# Shaping a nanobody against a YchJ-like protein

The target was the YchJ-like middle NTF2-like domain-containing protein from a BD1-7 clade bacterium.

Target sequence: MTQSTDQIPCPCHSGQHYPACCGQYHNHSAIPQTAEALMRSRYSAYALGYQMPETCADYLLETSNTPSSERMSLIEYMKQHRWIGLVIIDTSAINADSENAMVEFCALSTPATSYNNQNTNQQLPNQQHERSQFIRRDGRWIYSNGEALKDISFERNALCWCGSGKKYKKCHAL

Starting nanobody: QVQLQESGGGLVQAGGSLRLSCAASGSILSNLAVGWYRQAPGKQREFVAISYGNVRTYAGSVKGRFTISRDNAKNTVYLQMNSLEPEDTAVYYCNVFLGFQFYWGQGTQVTVSA

All structures and outcomes described here were predicted by computation, and none was measured in an experiment.

## The CDR2 flank and the tip of CDR3

The first design changed Arg56 to Ile in the binder's CDR2 (numbered sequentially along the chain), and the modelled interaction stayed about the same. Neither side chain made lasting contact with the target. Framework contacts from Phe47 to target Gln80 and from Trp104 to target Ser73 disappeared at no evident cost. The starting nanobody remained the parent sequence.

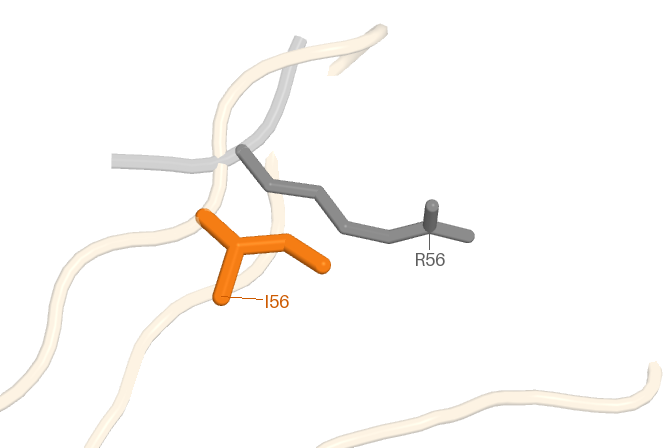
Arg56 to Ile, with the old side chain in gray and the new one in orange; target residues, blue in close-ups, are too distant to appear here. The close-ups each come from a single predicted structure, whose polar contacts are dashed; only those that persist from model to model count as bonds in the text.

Mutating Gly99 to Thr in CDR3 made the modelled interaction much stronger. Glycine had offered only a backbone hydrogen bond to target Glu130. The threonine backbone bonded to target Gln128 and Tyr143 instead, and the residue lay against Glu130, Gly146, Glu147 and Ala148. It probably filled space that glycine had left empty along these strands. Elsewhere in the binder, Tyr52, Phe100 and Phe102 gained contacts while Leu29 and Asn31 lost some. This design became the parent sequence.

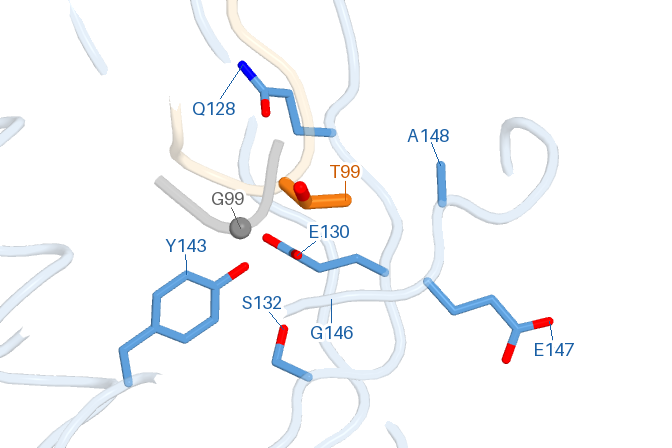
Gly99 to Thr, with target Gln128, Glu130, Tyr143 and Gly146 through Ala148.

Next door, Phe100 to Thr left the modelled interaction far weaker. Phenylalanine had nestled among target Tyr46, Trp83, Phe105, Ala107, Gln128 and Glu130, with its backbone hydrogen-bonded to Tyr46. The mutant could not be placed reliably on the target. Threonine was presumably too small for this aromatic-rich pocket.

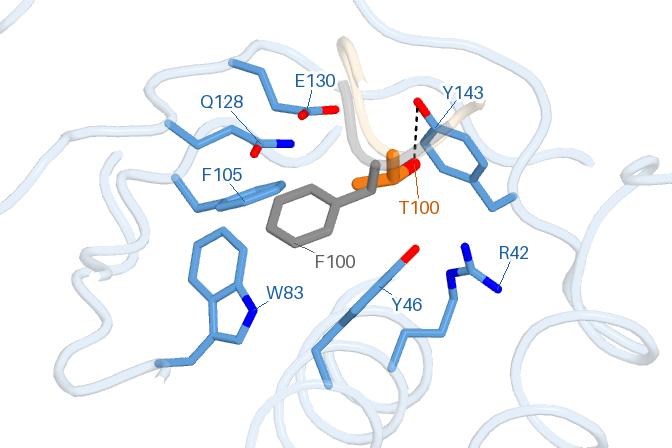
Phe100 to Thr, with target Tyr46, Trp83, Phe105 and Glu130.

With Phe100 to His, the modelled interaction was essentially unchanged. Histidine gave up the contacts with target Trp83, Phe105 and Ala107, but formed hydrogen bonds to Arg42, Tyr46 and Glu130 and rested against Tyr46 and Tyr143. Binder Phe97 also reached target Leu74. A flat ring with polar atoms could apparently trade hydrophobic contact for hydrogen bonding. The parent sequence kept Phe100.

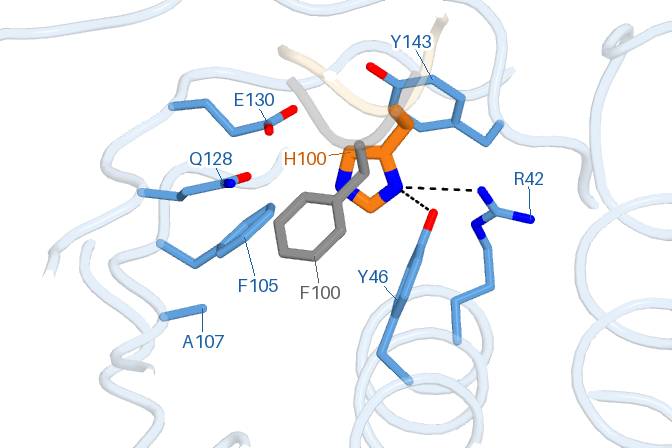
Phe100 to His, with target Arg42, Tyr46, Glu130 and Tyr143.

Changing Thr99 to Ile weakened the modelled interaction. Isoleucine retained the backbone bond to target Tyr143 and the contacts with Glu130, Gly146 and Ala148, but lost the bond to Gln128 and the contact with Glu147. Both side chains branch at the beta carbon, so threonine's smaller size or its hydroxyl may have suited this partly acidic surface better.

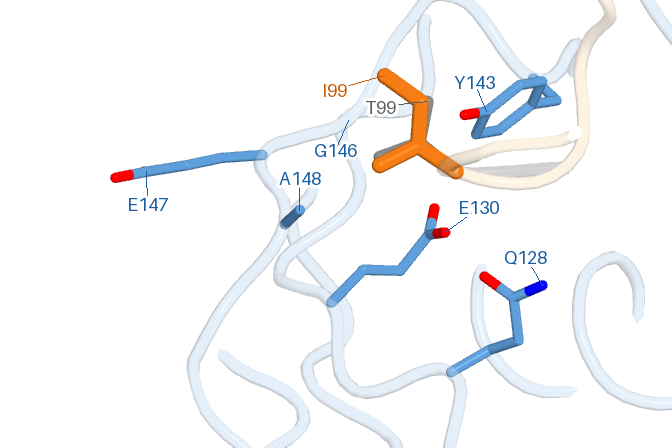
Thr99 to Ile, with target Gln128, Glu130, Tyr143 and Glu147.

## CDR1 and CDR2 around target His81 and Asn126

The modelled interaction grew stronger with Tyr52 to Phe in CDR2. Removing the hydroxyl ended the hydrogen bond and packing with target Ser109, while the ring stayed against His81, Thr110, Pro111 and Asn126. Binder Thr57 also came into contact with target Gln80. Burying a hydroxyl means stripping water from it, and the bond to Ser109 may not have repaid that cost. Phe52 was carried forward.

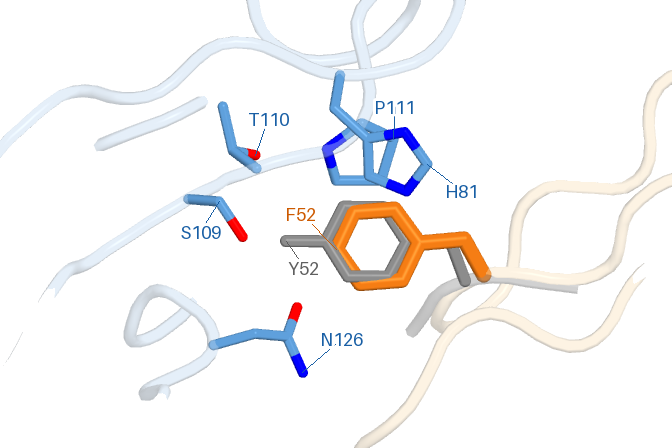
Tyr52 to Phe, with target His81, Ser109, Thr110, Pro111 and Asn126.

In CDR1, Asn31 to Arg made little difference to the modelled interaction. Asparagine had only grazed target Asn126, whereas arginine formed a salt bridge with Asp151. Competition from water and the cost of ordering a long side chain may have cancelled the benefit. The mutation was not kept.

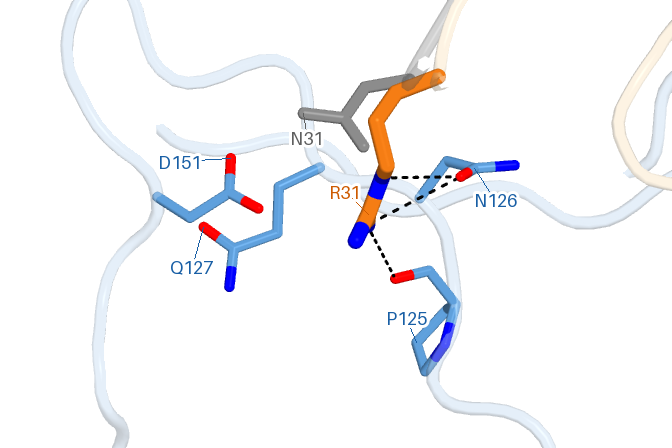
Asn31 to Arg, with target Pro125, Asn126, Gln127 and Asp151.

A design with Ile50 to Leu in CDR2 also left the modelled interaction about level. Both isomers leaned on target Gln80, suggesting that this contact was insensitive to where the side chain branched. Ile50 stayed.

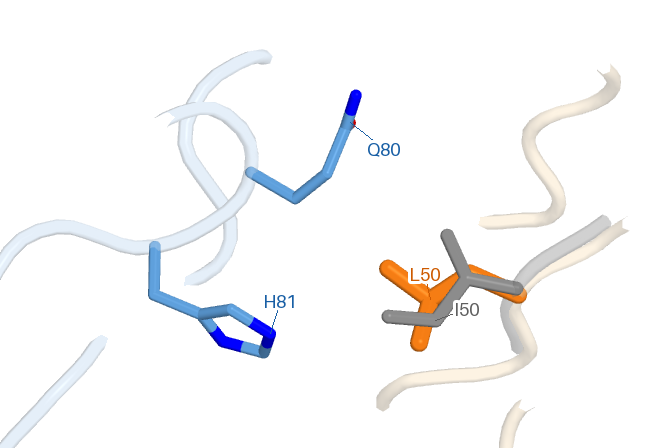
Ile50 to Leu, with target Gln80 and His81.

## The target helix around Tyr77

When CDR3 was mutated from Phe102 to Trp, the modelled interaction became much weaker. Phenylalanine had lain along the target helix, touching Glu70, Ser73, Leu74 and Tyr77. With tryptophan, no dependable arrangement of the complex emerged. The larger ring may not have fitted, though there were no new contacts from which to confirm this.

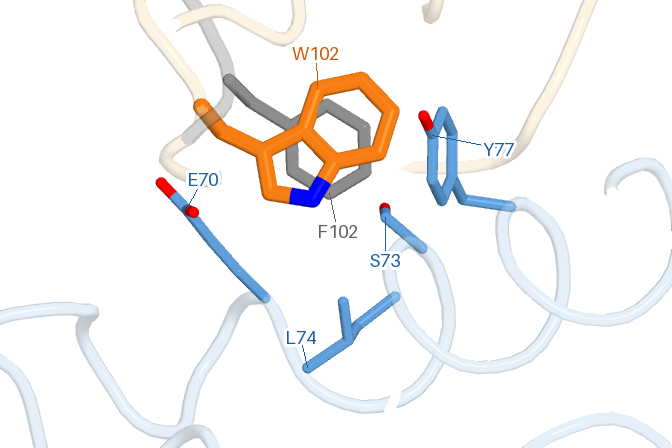
Phe102 to Trp, with target Glu70, Ser73, Leu74 and Tyr77.

Ala33 to Thr, in CDR1, strengthened the modelled interaction. Alanine had scarcely reached target Tyr77 and His81. Threonine settled against both and hydrogen-bonded to His81, so a little extra bulk seemed to close a gap while supplying a polar partner. Thr33 joined Phe52 and Thr99 in the parent sequence.

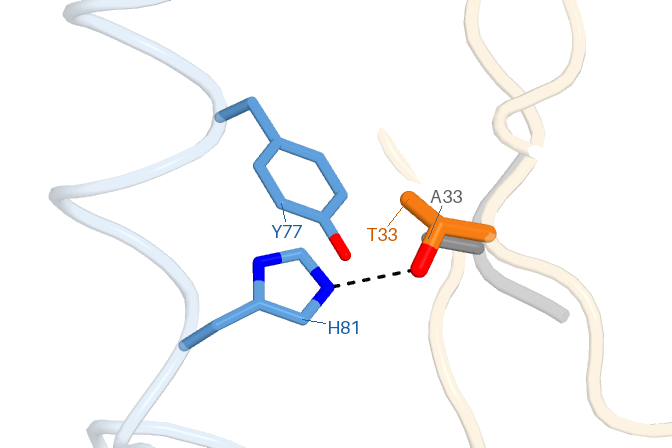
Ala33 to Thr, with target Tyr77 and His81.

## The CDR3 pocket and the CDR2 edge

Thr99 to Ile was tried again in this updated parent sequence, and the modelled interaction was far weaker. The backbone bond to target Tyr143 survived and a contact with Glu130 appeared, but the Glu147 contact was lost, and binder Leu98 came away from target Ala148. Both isoleucine designs lost Glu147, which supported a preference for the smaller, polar threonine, although the contacts did not clearly explain the larger penalty here.

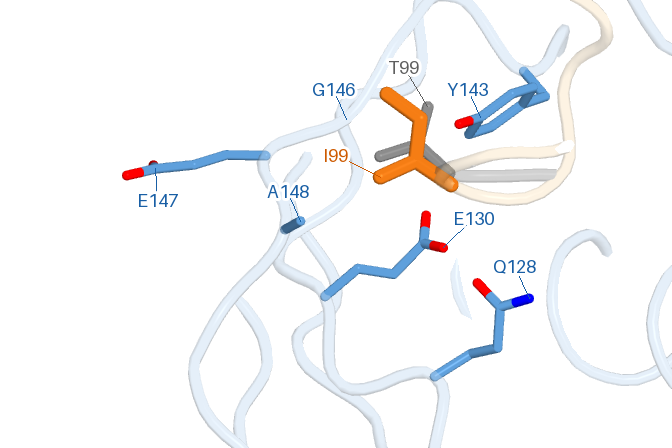
Thr99 to Ile, with target Glu130, Tyr143, Gly146, Glu147 and Ala148.

A weaker modelled interaction followed Phe97 to Tyr in CDR3. The ring kept its contacts with target Tyr46 and Tyr77, and added a contact with Leu74 and a hydrogen bond to Tyr46. However, binder Phe100 exchanged target Ala107 for Tyr143, binder Leu98 left target Ala148, and binder Trp104 lost its packing against target Glu70. Accommodating the hydroxyl probably disturbed the neighbours more than the new bond was worth.

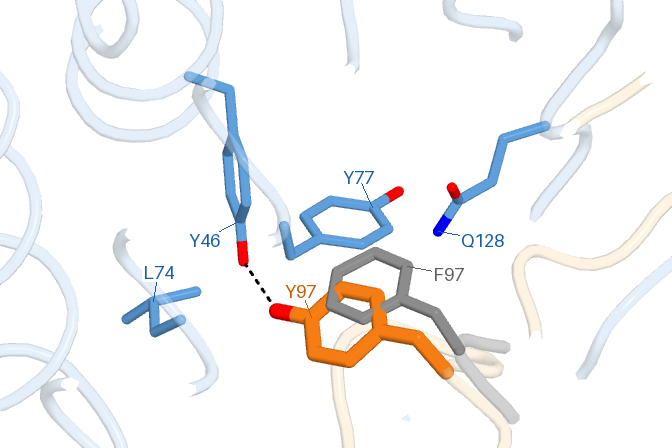
Phe97 to Tyr, with target Tyr46, Leu74, Tyr77 and Gln128.

Mutating Phe100 to Ile sharply weakened the modelled interaction. Isoleucine made backbone bonds to target Arg42 and Tyr46 and touched both, along with Tyr143, but no longer reached Trp83, Phe105, Ala107, Gln128 or Glu130. Binder Thr99 gained a backbone bond to target Glu130 and lost contact with Ala148. Histidine had tolerated a similar shift, perhaps because it offered a ring and side-chain hydrogen bonding, which isoleucine lacked.

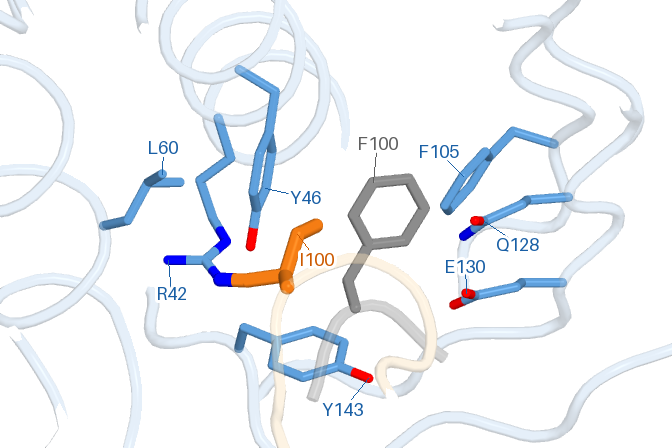
Phe100 to Ile, with target Arg42, Tyr46, Phe105 and Tyr143.

The design carrying Phe97 to Leu had a weaker modelled interaction than the parent sequence. Leucine still met target Tyr77 but fell short of Tyr46. As with tyrosine at this position, binder Leu98 and Phe100 lost their respective contacts with target Ala148 and Ala107. An unsubstituted phenyl ring seemed best able to span the target tyrosines while keeping the loop seated.

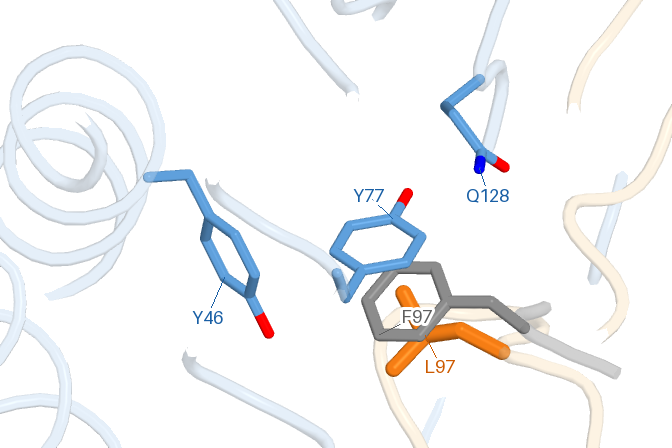
Phe97 to Leu, with target Tyr46, Tyr77 and Gln128.

Back in CDR2, Thr57 to Asp made the modelled interaction weaker. Both residues hydrogen-bonded to target Gln80, but only threonine also packed against it. The loss of the methyl group, the cost of bringing a charge to the interface, or both could have been responsible.

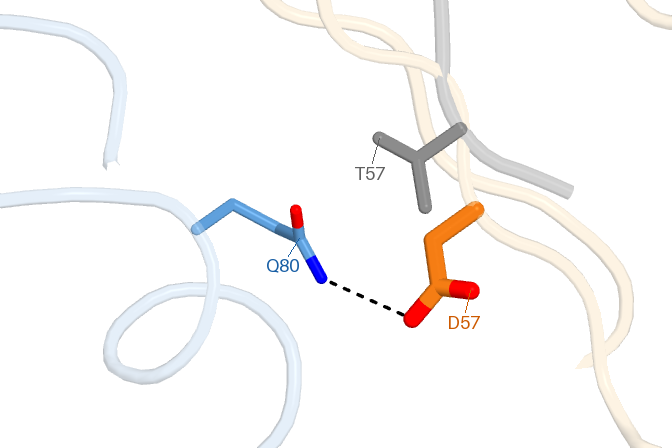
Thr57 to Asp, with target Gln80.

With Phe100 to Leu, the modelled interaction weakened greatly. Leucine held on to target Tyr46 and Phe105 but lost the packing against Trp83, Ala107, Gln128 and Glu130. New hydrogen bonds, from its backbone to target Glu130 and from binder Thr99 to target Glu130 and Tyr143, did not compensate. Hydrophobicity alone appeared insufficient for this pocket.

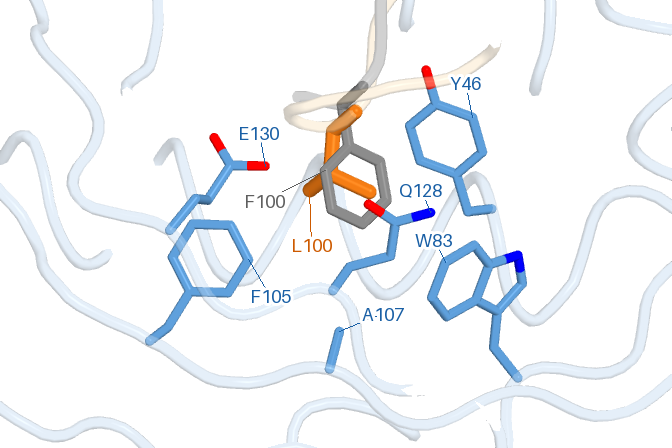
Phe100 to Leu, with target Tyr46, Trp83, Phe105 and Ala107.

Changing Gly53 to Leu in CDR2 gave a stronger modelled interaction. Glycine had made no consistent contact, whereas leucine lay against target Pro111 and Asn126, beside binder Phe52. Extending this nonpolar patch probably outweighed the loss of the contact between binder Leu98 and target Ala148. The mutation was kept.

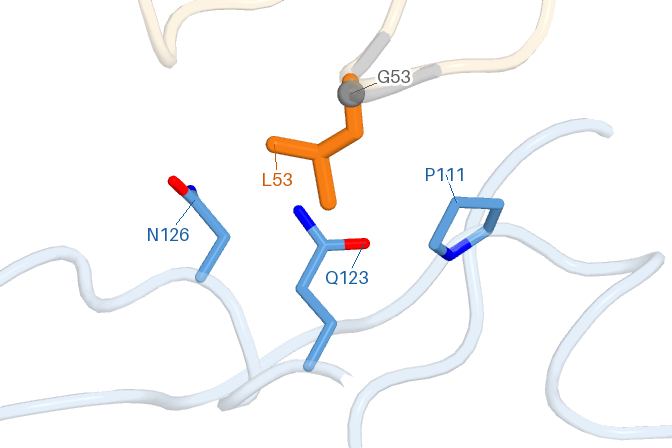
Gly53 to Leu, with target Pro111, Gln123 and Asn126.

## The interface as a whole

The best design combined Ala33 to Thr, Tyr52 to Phe, Gly53 to Leu and Gly99 to Thr. Its modelled interaction was much stronger than that of the starting nanobody, and its interface was predicted with confidence.

Final sequence: QVQLQESGGGLVQAGGSLRLSCAASGSILSNLTVGWYRQAPGKQREFVAISFLNVRTYAGSVKGRFTISRDNAKNTVYLQMNSLEPEDTAVYYCNVFLTFQFYWGQGTQVTVSA

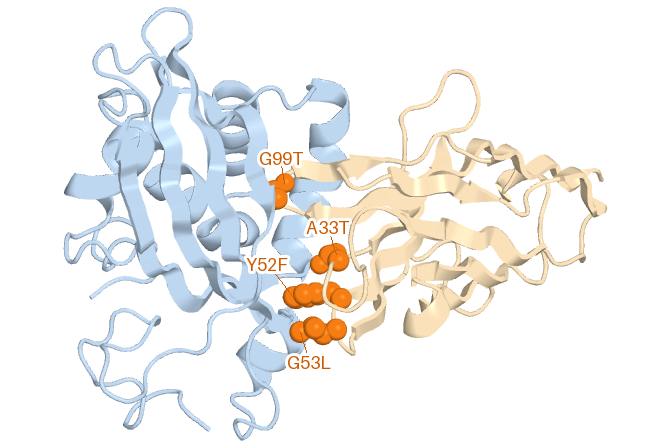
The final complex, with the target in pale blue, the binder in pale orange and the mutated side chains as orange spheres.

The predictions favored an aromatic CDR3 core: Phe100 in the pocket lined by target Tyr46, Trp83 and Phe105, Phe97 against target Tyr46 and Tyr77, and Phe102 along the target helix, supported by framework Tyr37 and Trp104. Histidine was the only tested substitute that held level at position 100. Around this core, they favored small polar residues that also packed, with threonines at binder positions 99, 33 and 57 facing target Glu147, His81 and Gln80, respectively. Near target Pro111, they preferred nonpolar Phe52 and Leu53.

The predictions argued against non-aromatic residues at binder position 100, tryptophan at 102, tyrosine or leucine at 97, isoleucine at 99 and aspartate at 57, and were indifferent to the mutations tried at 31, 50 and 56. Overall, they favored filling unused space while preserving the aromatic core, and an extra hydrogen bond or salt bridge was no guarantee of a stronger modelled interaction.